The target is acylphosphatase from Lactobacillaceae.

Target sequence: MKPTLELIAFGTVQGVGFRWATKQIADQLGLNGSVTNLADGSVKILAQGDHHKLDQLVQQIKTAPTSAAEVTDVSLRFIKHDEFKGFSVN

Starting nanobody, numbered sequentially along the chain: DVQLQASGGGSVQAGGSLRLSCVASQNVFEGGIGGWYRQVPGSQRERVALIFMQSPFYAGSVEGRFTISRDNAKNSIYLQMNNLKPEDSAVYYCRAQTDEEYWGQGTQVTVSS

Predicted complex (target, then binder):
Amino acid sequence: MKPTLELIAFGTVQGVGFRWATKQIADQLGLNGSVTNLADGSVKILAQGDHHKLDQLVQQIKTAPTSAAEVTDVSLRFIKHDEFKGFSVN
Amino acid sequence: DVQLQASGGGSVQAGGSLRLSCVASQNVFEGGIGGWYRQVPGSQRERVALIFMQSPFYAGSVEGRFTISRDNAKNSIYLQMNNLKPEDSAVYYCRAQTDEEYWGQGTQVTVSS
């Protein structure tokens, strides 16, 4: 089990290229994890890696990674999760 | 044991300002998630602000009025609250989350019209 940052983004975040943009950012930063649409319309990101790289991901998500997206709120916490191999879109 | 002590609450008229402080007994904010929450009697605690590394986050009801900050040398986070409104009246709690979760005891904020 590894420390894993859970970020839940709320707003206009589904159907706007959000998950694919998140994967591209995570891959560029060398972060492992996943991004998943949730039933309530939010997006959940799980990310593992260097805390400075995690902060860069969080900053880009907060300001919306695509022009069609709008992030109105963000929830953050650390959880324990098995080690991810790469960054996947679910 | 990690202990968090929140302070800086008080009574102020609407439009006023207050600065809350939360001091931790150990360095739990630098690599963790710091936060401020508030609660009125009969309601659940609501998230007011979070800070992770250099990234702050705010509830919509306080955005533009409140500022969260962190001072790693003092093991502290702060909440600057400007243009206070009666609906901001609550007990304010600070929180730190690493592998574990730590809460302060709270500090009362009362805003009169």

Every structure and outcome here comes from computation, and none has been measured in an assay.

In the first trial, the binder is altered by L to S at position 50 and F to M at 52, both in CDR2, and D to S at 99 in CDR3. Its predicted grip is loosened sharply, and no reliable bound structure emerges. The original F52 rests against the target's L54, D55, L76 and F78, whereas the other two positions contribute few contacts. Losing that ring is a plausible cause, though the mutations cannot be separated.

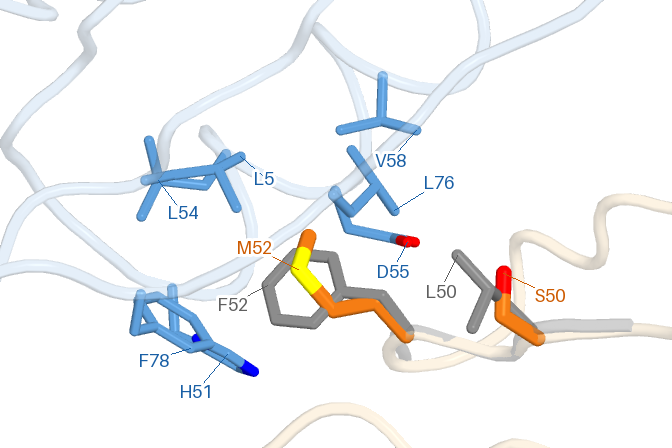
F to M at 52 and L to S at 50 near the target's L54, L76 and F78, with old side chains gray, new ones orange and target residues blue. Each close-up shows one of several predicted models, with close polar atoms joined by dashes; the text goes by what most predictions agree on, which may be fewer bonds.

Where D to E at position 99 is made alone, predicted affinity is preserved. The aspartate has no consistent partner. The longer glutamate reaches the target's P3, but that touch seems worth little, and the mutation is not kept.

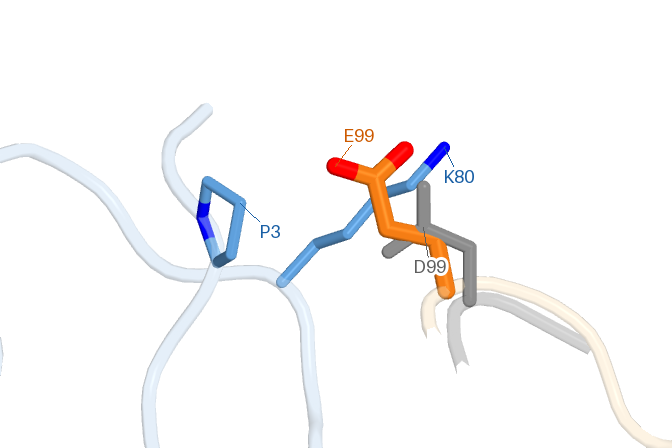
D to E at 99, with the target's P3 and K80.

Should the binder carry Q to G at position 54 in CDR2, its affinity is expected to fall. Q54 hydrogen bonds through its backbone to the target's D55, and G54 loses that contact, perhaps because glycine lets the loop move. A new bond from the binder's S55 to the target's Q59 does not compensate.

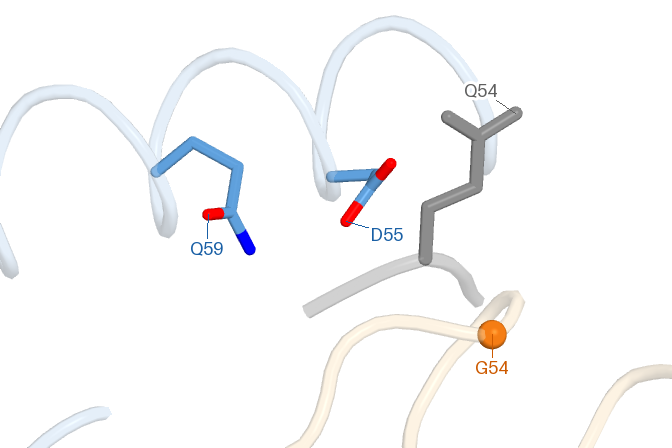
Q to G at 54, with the target's D55 and Q59.

Next come G to S at position 31 in CDR1, F to Y at 52 and P to G at 56 in CDR2. Together they raise predicted binding. S31 settles against the target's H51, which the glycine only grazed. Y52 keeps the ring's contacts, adds the target's V58 and hydrogen bonds to H51, while G56 retains the backbone bond to the target's K62. Better engagement of H51 may explain the gain. This becomes the best design so far.

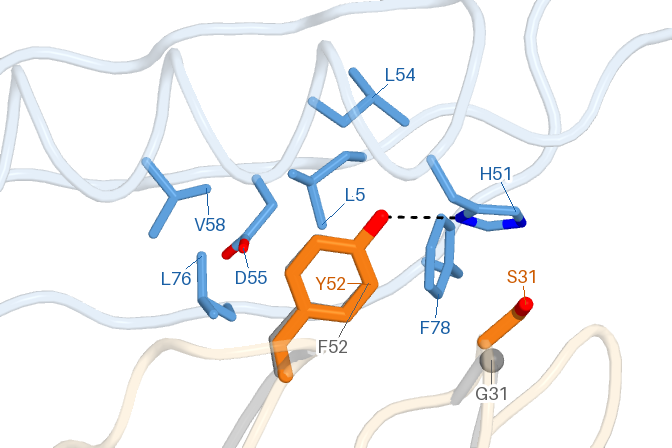
F to Y at 52 and G to S at 31, with target residues including H51, V58 and F78.

The sequence containing Q to N at position 54, F to V at 57 in CDR2 and Q to L at 97 in CDR3 is predicted to bind far more loosely. N54 keeps the backbone bond to the target's D55. However, F57 spans the target's V58, K62, V74 and L76, and the smaller valine reaches only K62 and V74. Leucine at 97 cannot make glutamine's hydrogen bond to the backbone of the target's F78, and the binder's Y52 also leaves L76. Any of these losses could matter.

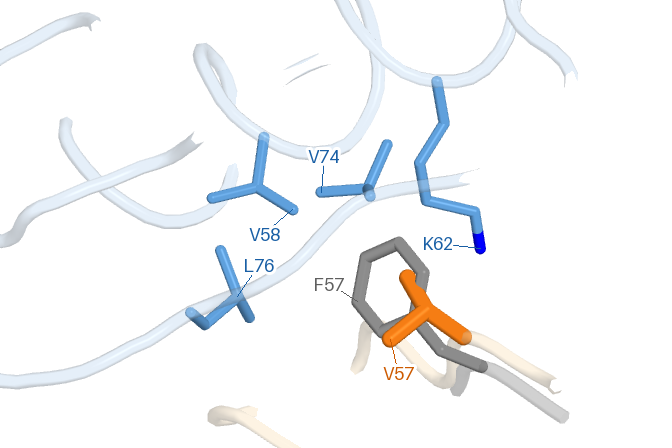
F to V at 57, with the target's V58, K62, V74 and L76.

The binder is next altered by L to I at position 50, Y to F at 52 and Q to D at 54. Its modelled grip is loosened. I50 sits more snugly on the target's L76, but F52 gives up the hydroxyl's bond to H51. Although D54 keeps its backbone bond, it puts a negative charge beside the target's D55, and repulsion is a likely contributor.

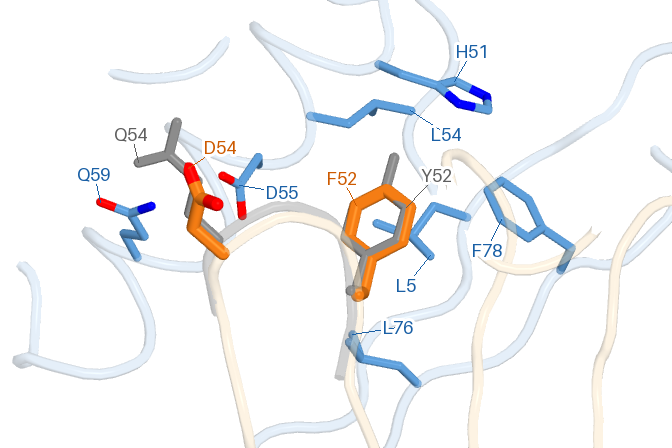
Y to F at 52 and Q to D at 54, with target residues including H51 and D55.

Where G to W at position 32 in CDR1, Y to D at 52 and F to L at 57 are made, predicted affinity drops steeply, leaving no trustworthy complex. Both rings that lay against the target are gone, one replaced by a charge facing a largely hydrophobic patch. The bulky W32 may also fit poorly where glycine was.

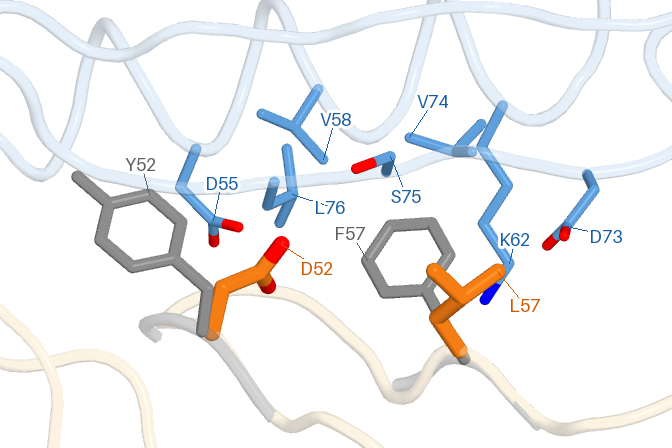
Y to D at 52 and F to L at 57, laid onto the earlier design's pose, with target residues including D55, V58 and L76.

Should the binder carry Y to W at position 52 alone, its computed affinity falls. Tryptophan keeps the packing and reaches the target's L5, but loses the hydrogen bond to H51. Nearby, the binder's S31, M53 and S55 lose contacts with the target's H51, H52 and D55, respectively. The double ring seems large enough to displace its neighbors.

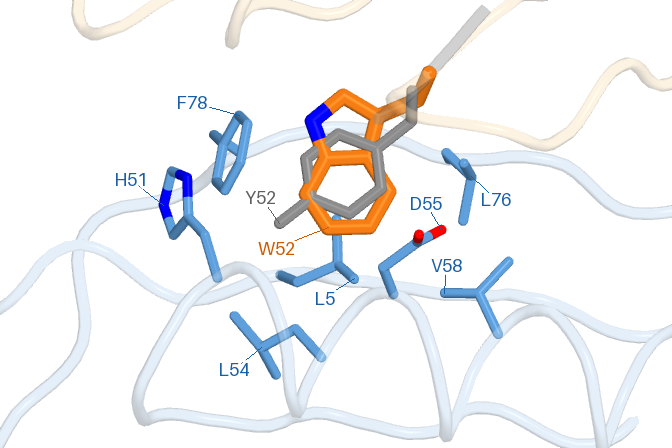
Y to W at 52, with target residues including L5, H51 and F78.

Here S to Y at position 31 raises predicted binding. Both residues lie against the target's H51, so the contact partner alone does not explain the gain. A broad aromatic ring may cover the histidine better than serine can. Y31 joins the best design so far.

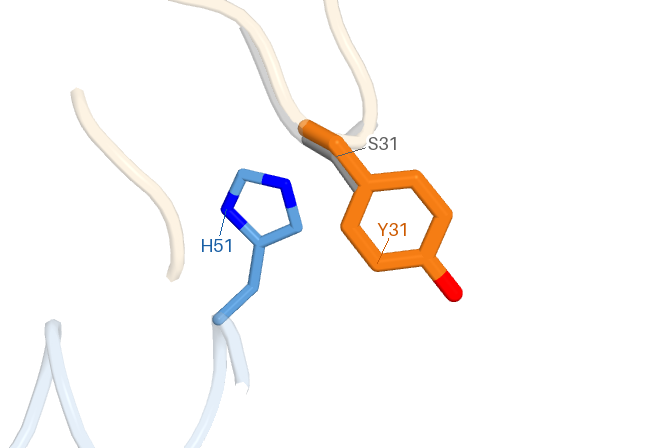
S to Y at 31, with the target's H51.

The sequence containing G to S at position 32 and I to F at 33, both in CDR1, plus F to L at 57 is modelled to bind much more loosely. S32 only skims the target's F78, as glycine did. F33 keeps isoleucine's contacts with the target's L76, R77 and F78 and adds L5. Meanwhile L57 loses the target's V58 and K62, and the binder's Y52 leaves L76. Crowding at 33 and a gap at 57 are both possible causes.

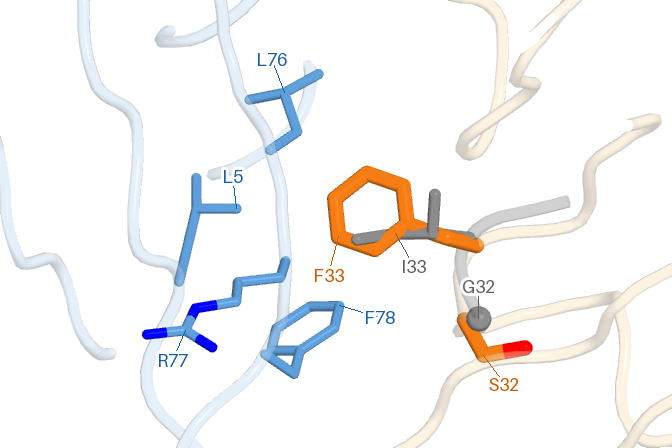
I to F at 33 and G to S at 32, with the target's L5, L76, R77 and F78.

The binder is then altered by Y to K at position 31, Y to F at 52 and T to V at 98 in CDR3. Its predicted grip is loosened. K31 still touches the target's H51 and adds a backbone bond to it. F52 trades its H51 hydrogen bond and D55 contact for packing against the target's L5 and H51, while position 98 stays peripheral. The contacts give no clear explanation, though losing the ring at 31 may count.

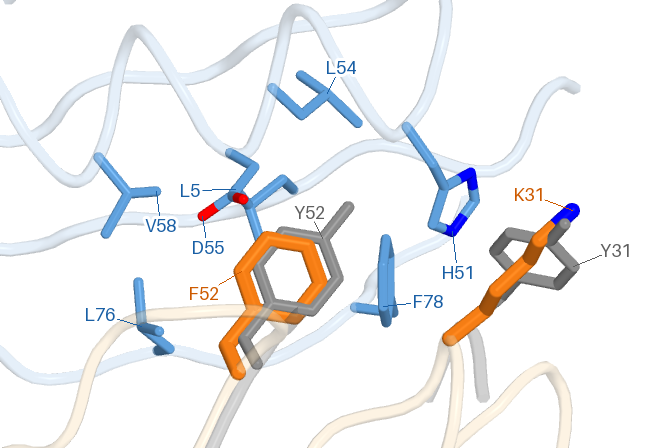
Y to F at 52 and Y to K at 31, with target residues including L5, H51 and D55.

Where Y to R at position 31, I to V at 33 and Y to L at 52 are made, computed affinity falls a long way. R31 only brushes the target's H51, V33 loses R77, and L52 reaches just L5 and F78. The binder's Q54 also loses its backbone bond to the target's D55. The interface thins throughout, suggesting that hydrophobic side chains here also need enough size.

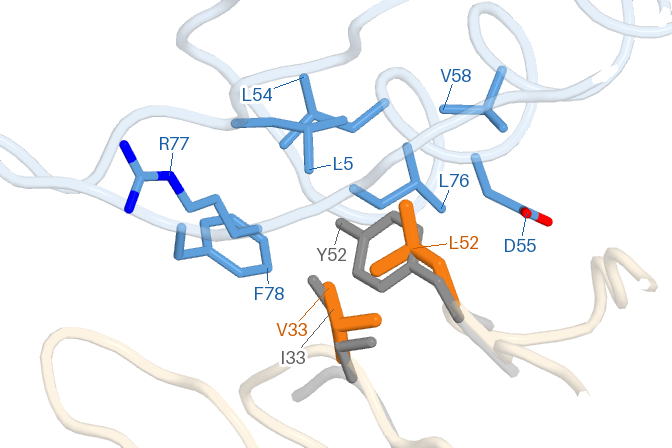
Y to L at 52 and I to V at 33, with target residues including L54, R77 and F78.

Should the binder carry Y to T at position 52, F to G at 57 and T to R at 98, its affinity is expected to fall sharply. No dependable binding arrangement appears. T98 hardly meets the target, so removing the two broadly packed rings is the likelier cause.

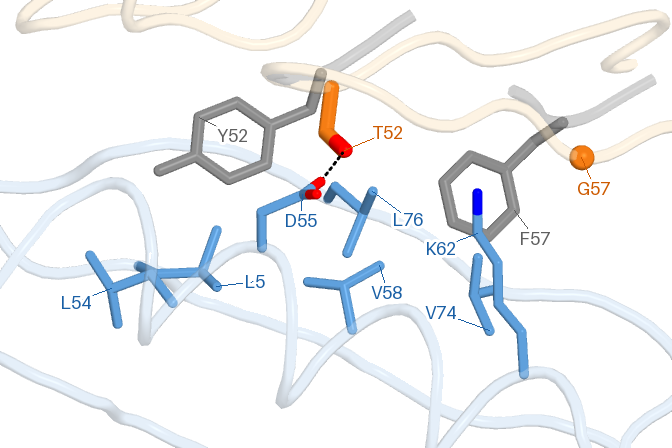
Y to T at 52 and F to G at 57, with target residues including L54, V58, V74 and L76.

Here G to S at position 32, S to F at 55 in CDR2 and T to S at 98 greatly lower predicted binding. The binder's S55 hydrogen bonds to the target's D55, whereas F55 simply presses against D55 and Q59, a polar surface that probably suits it poorly. Positions 32 and 98 make little contact, but S32 could still disturb its loop.

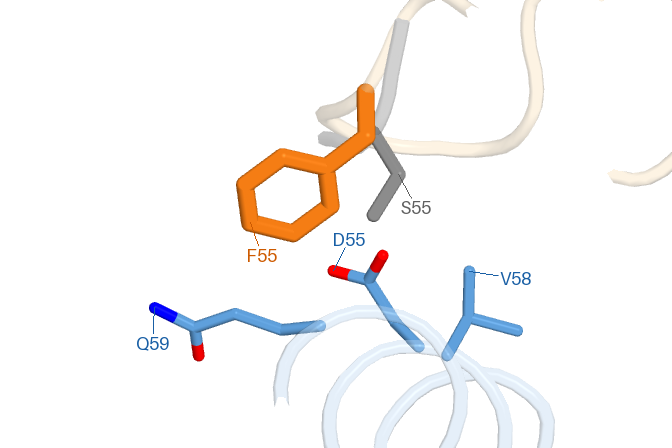
S to F at 55, with the target's D55, V58 and Q59.

The sequence containing Q to D at position 97 is predicted to bind about as tightly as the best design so far. Aspartate keeps the hydrogen bond to the backbone of the target's F78 and also rests against R77, so another polar side chain can apparently do this job. The binder's S55 loses its bond to the target's D55 with no evident net cost. Q97 stays.

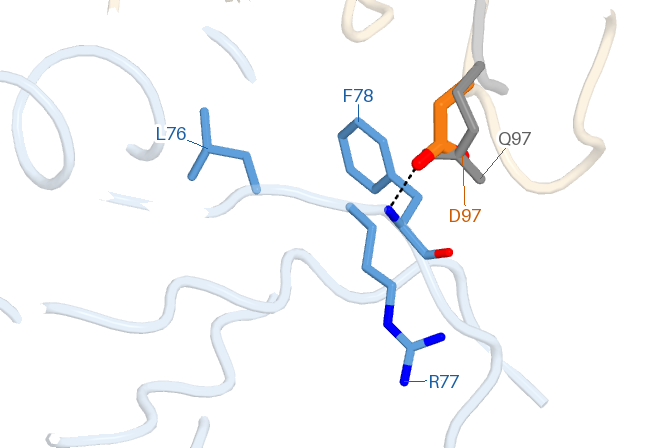
Q to D at 97, with the target's L76, R77 and F78.

The binder is now altered by three CDR2 mutations: Y to F at position 52, M to G at 53 and Q to S at 54. Its predicted grip is tightened. F52 loses the hydrogen bond to the target's H51 but packs against it and L5. G53 gives up most of methionine's contact with the target's H51, H52 and D55. S54 keeps the backbone bond to D55 and adds side-chain bonds to the target's D55 and Q59, while the binder's S55 lets go of D55.

These new bonds may outweigh the losses, though no mutation is isolated. Y to F also appeared in two weaker designs, so its company evidently matters. All three mutations enter the best design so far.

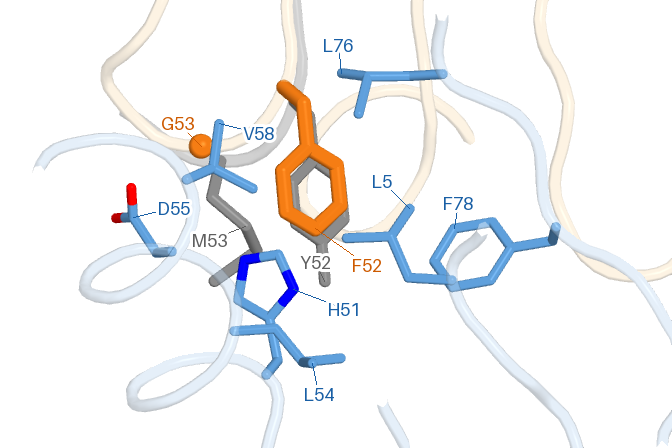
Y to F at 52 and M to G at 53, with target residues including L5, H51 and D55.

Where L to F at position 50, Y to K at 58 in CDR2 and T to A at 98 are made, predicted affinity is preserved. F50 lies more fully against the target's V74 and L76, but the binder's F57 loses L76 and its Q97 loses R77, so the changes may cancel. K58 drops a faint contact with the target's D73, and A98 remains marginal. None is kept.

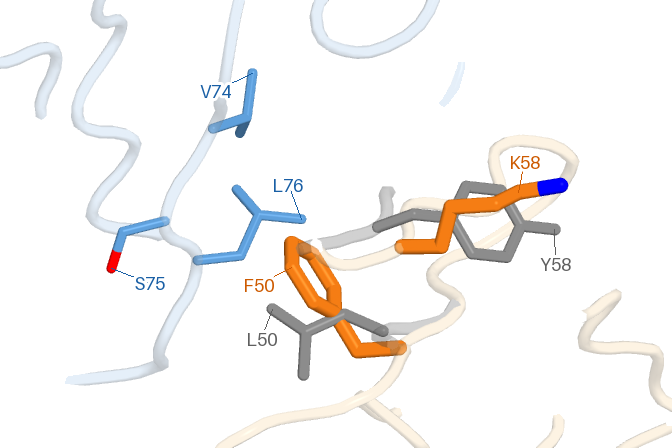
L to F at 50 and Y to K at 58, with the target's V74, S75 and L76.

Should the binder carry T to G at position 98, its affinity is expected to hold steady. Both residues only graze the target's F78, so the side chain seems dispensable. The mutation is not adopted.

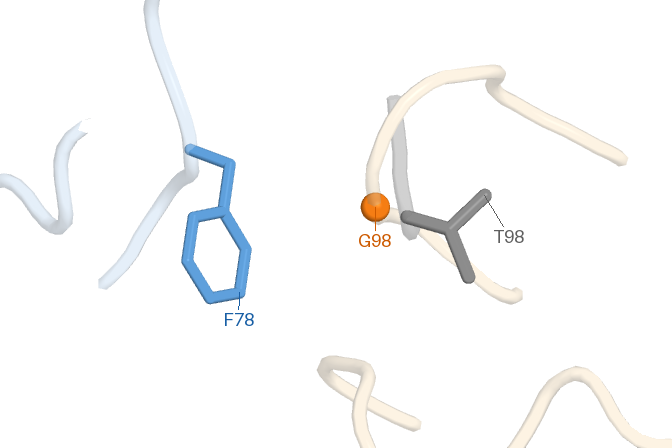
T to G at 98, with the target's F78.

Here T to I at position 98 keeps modelled binding steady. The larger side chain gains no more purchase on the target's F78, and the binder's Q97 loses its contact with R77 without apparent penalty. T98 stays.

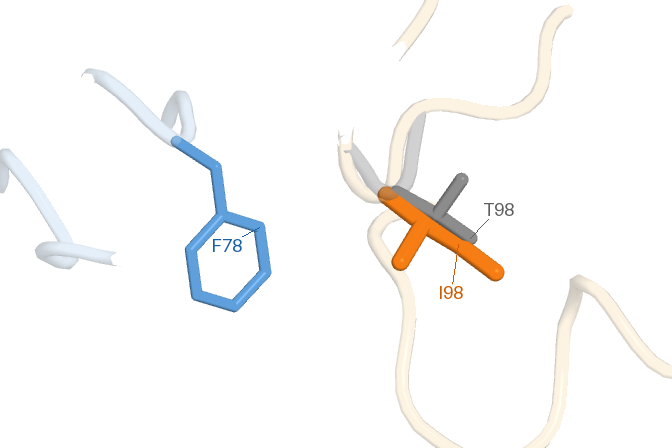
T to I at 98, with the target's F78.

The best design overall differs from the start by G to Y at position 31, M to G at 53, Q to S at 54 and P to G at 56, with position 52 back at F. It is predicted to bind far better than the starting nanobody, through a confidently modelled interface.

Final sequence: DVQLQASGGGSVQAGGSLRLSCVASQNVFEYGIGGWYRQVPGSQRERVALIFGSSGFYAGSVEGRFTISRDNAKNSIYLQMNNLKPEDSAVYYCRAQTDEEYWGQGTQVTVSS

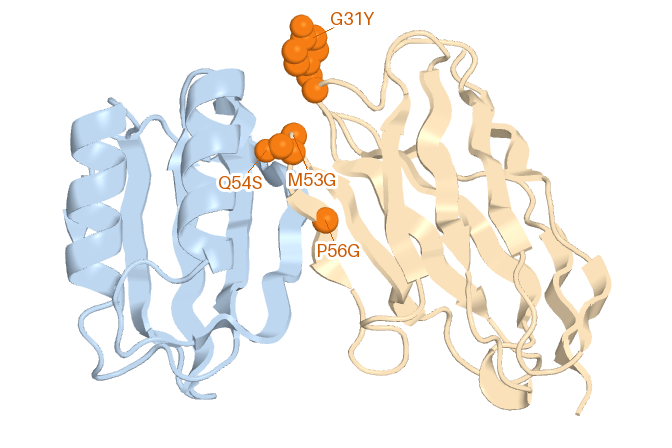
The final complex, with the target pale blue, the binder pale orange and side chains that differ from the start as orange spheres.

The predictions favor a binder that covers the hydrophobic surface between the target's helical residues L54 and V58 and its strand residues L5, V74, L76 and F78. That means F or Y at binder position 52 and F at 57, with I33 alongside and tyrosine at 31 against the target's H51.

Around that core, they favor polar contacts. The binder's S54 bonds to the target's D55 and Q59, the backbone at binder position 56 bonds to K62, and Q or D at 97 bonds to the backbone of F78. The binder's framework R47 forms a salt bridge with the target's D73, although no trial tests its value.

The predictions argue against tryptophan at binder position 52 and against glycine at 54. On evidence from combined mutations, they also discourage non-aromatic residues at 52 or 57, a negative charge at 54 and a bulky ring at 55. Positions 98 and 99 tolerate the single mutations tried but offer no predicted gain.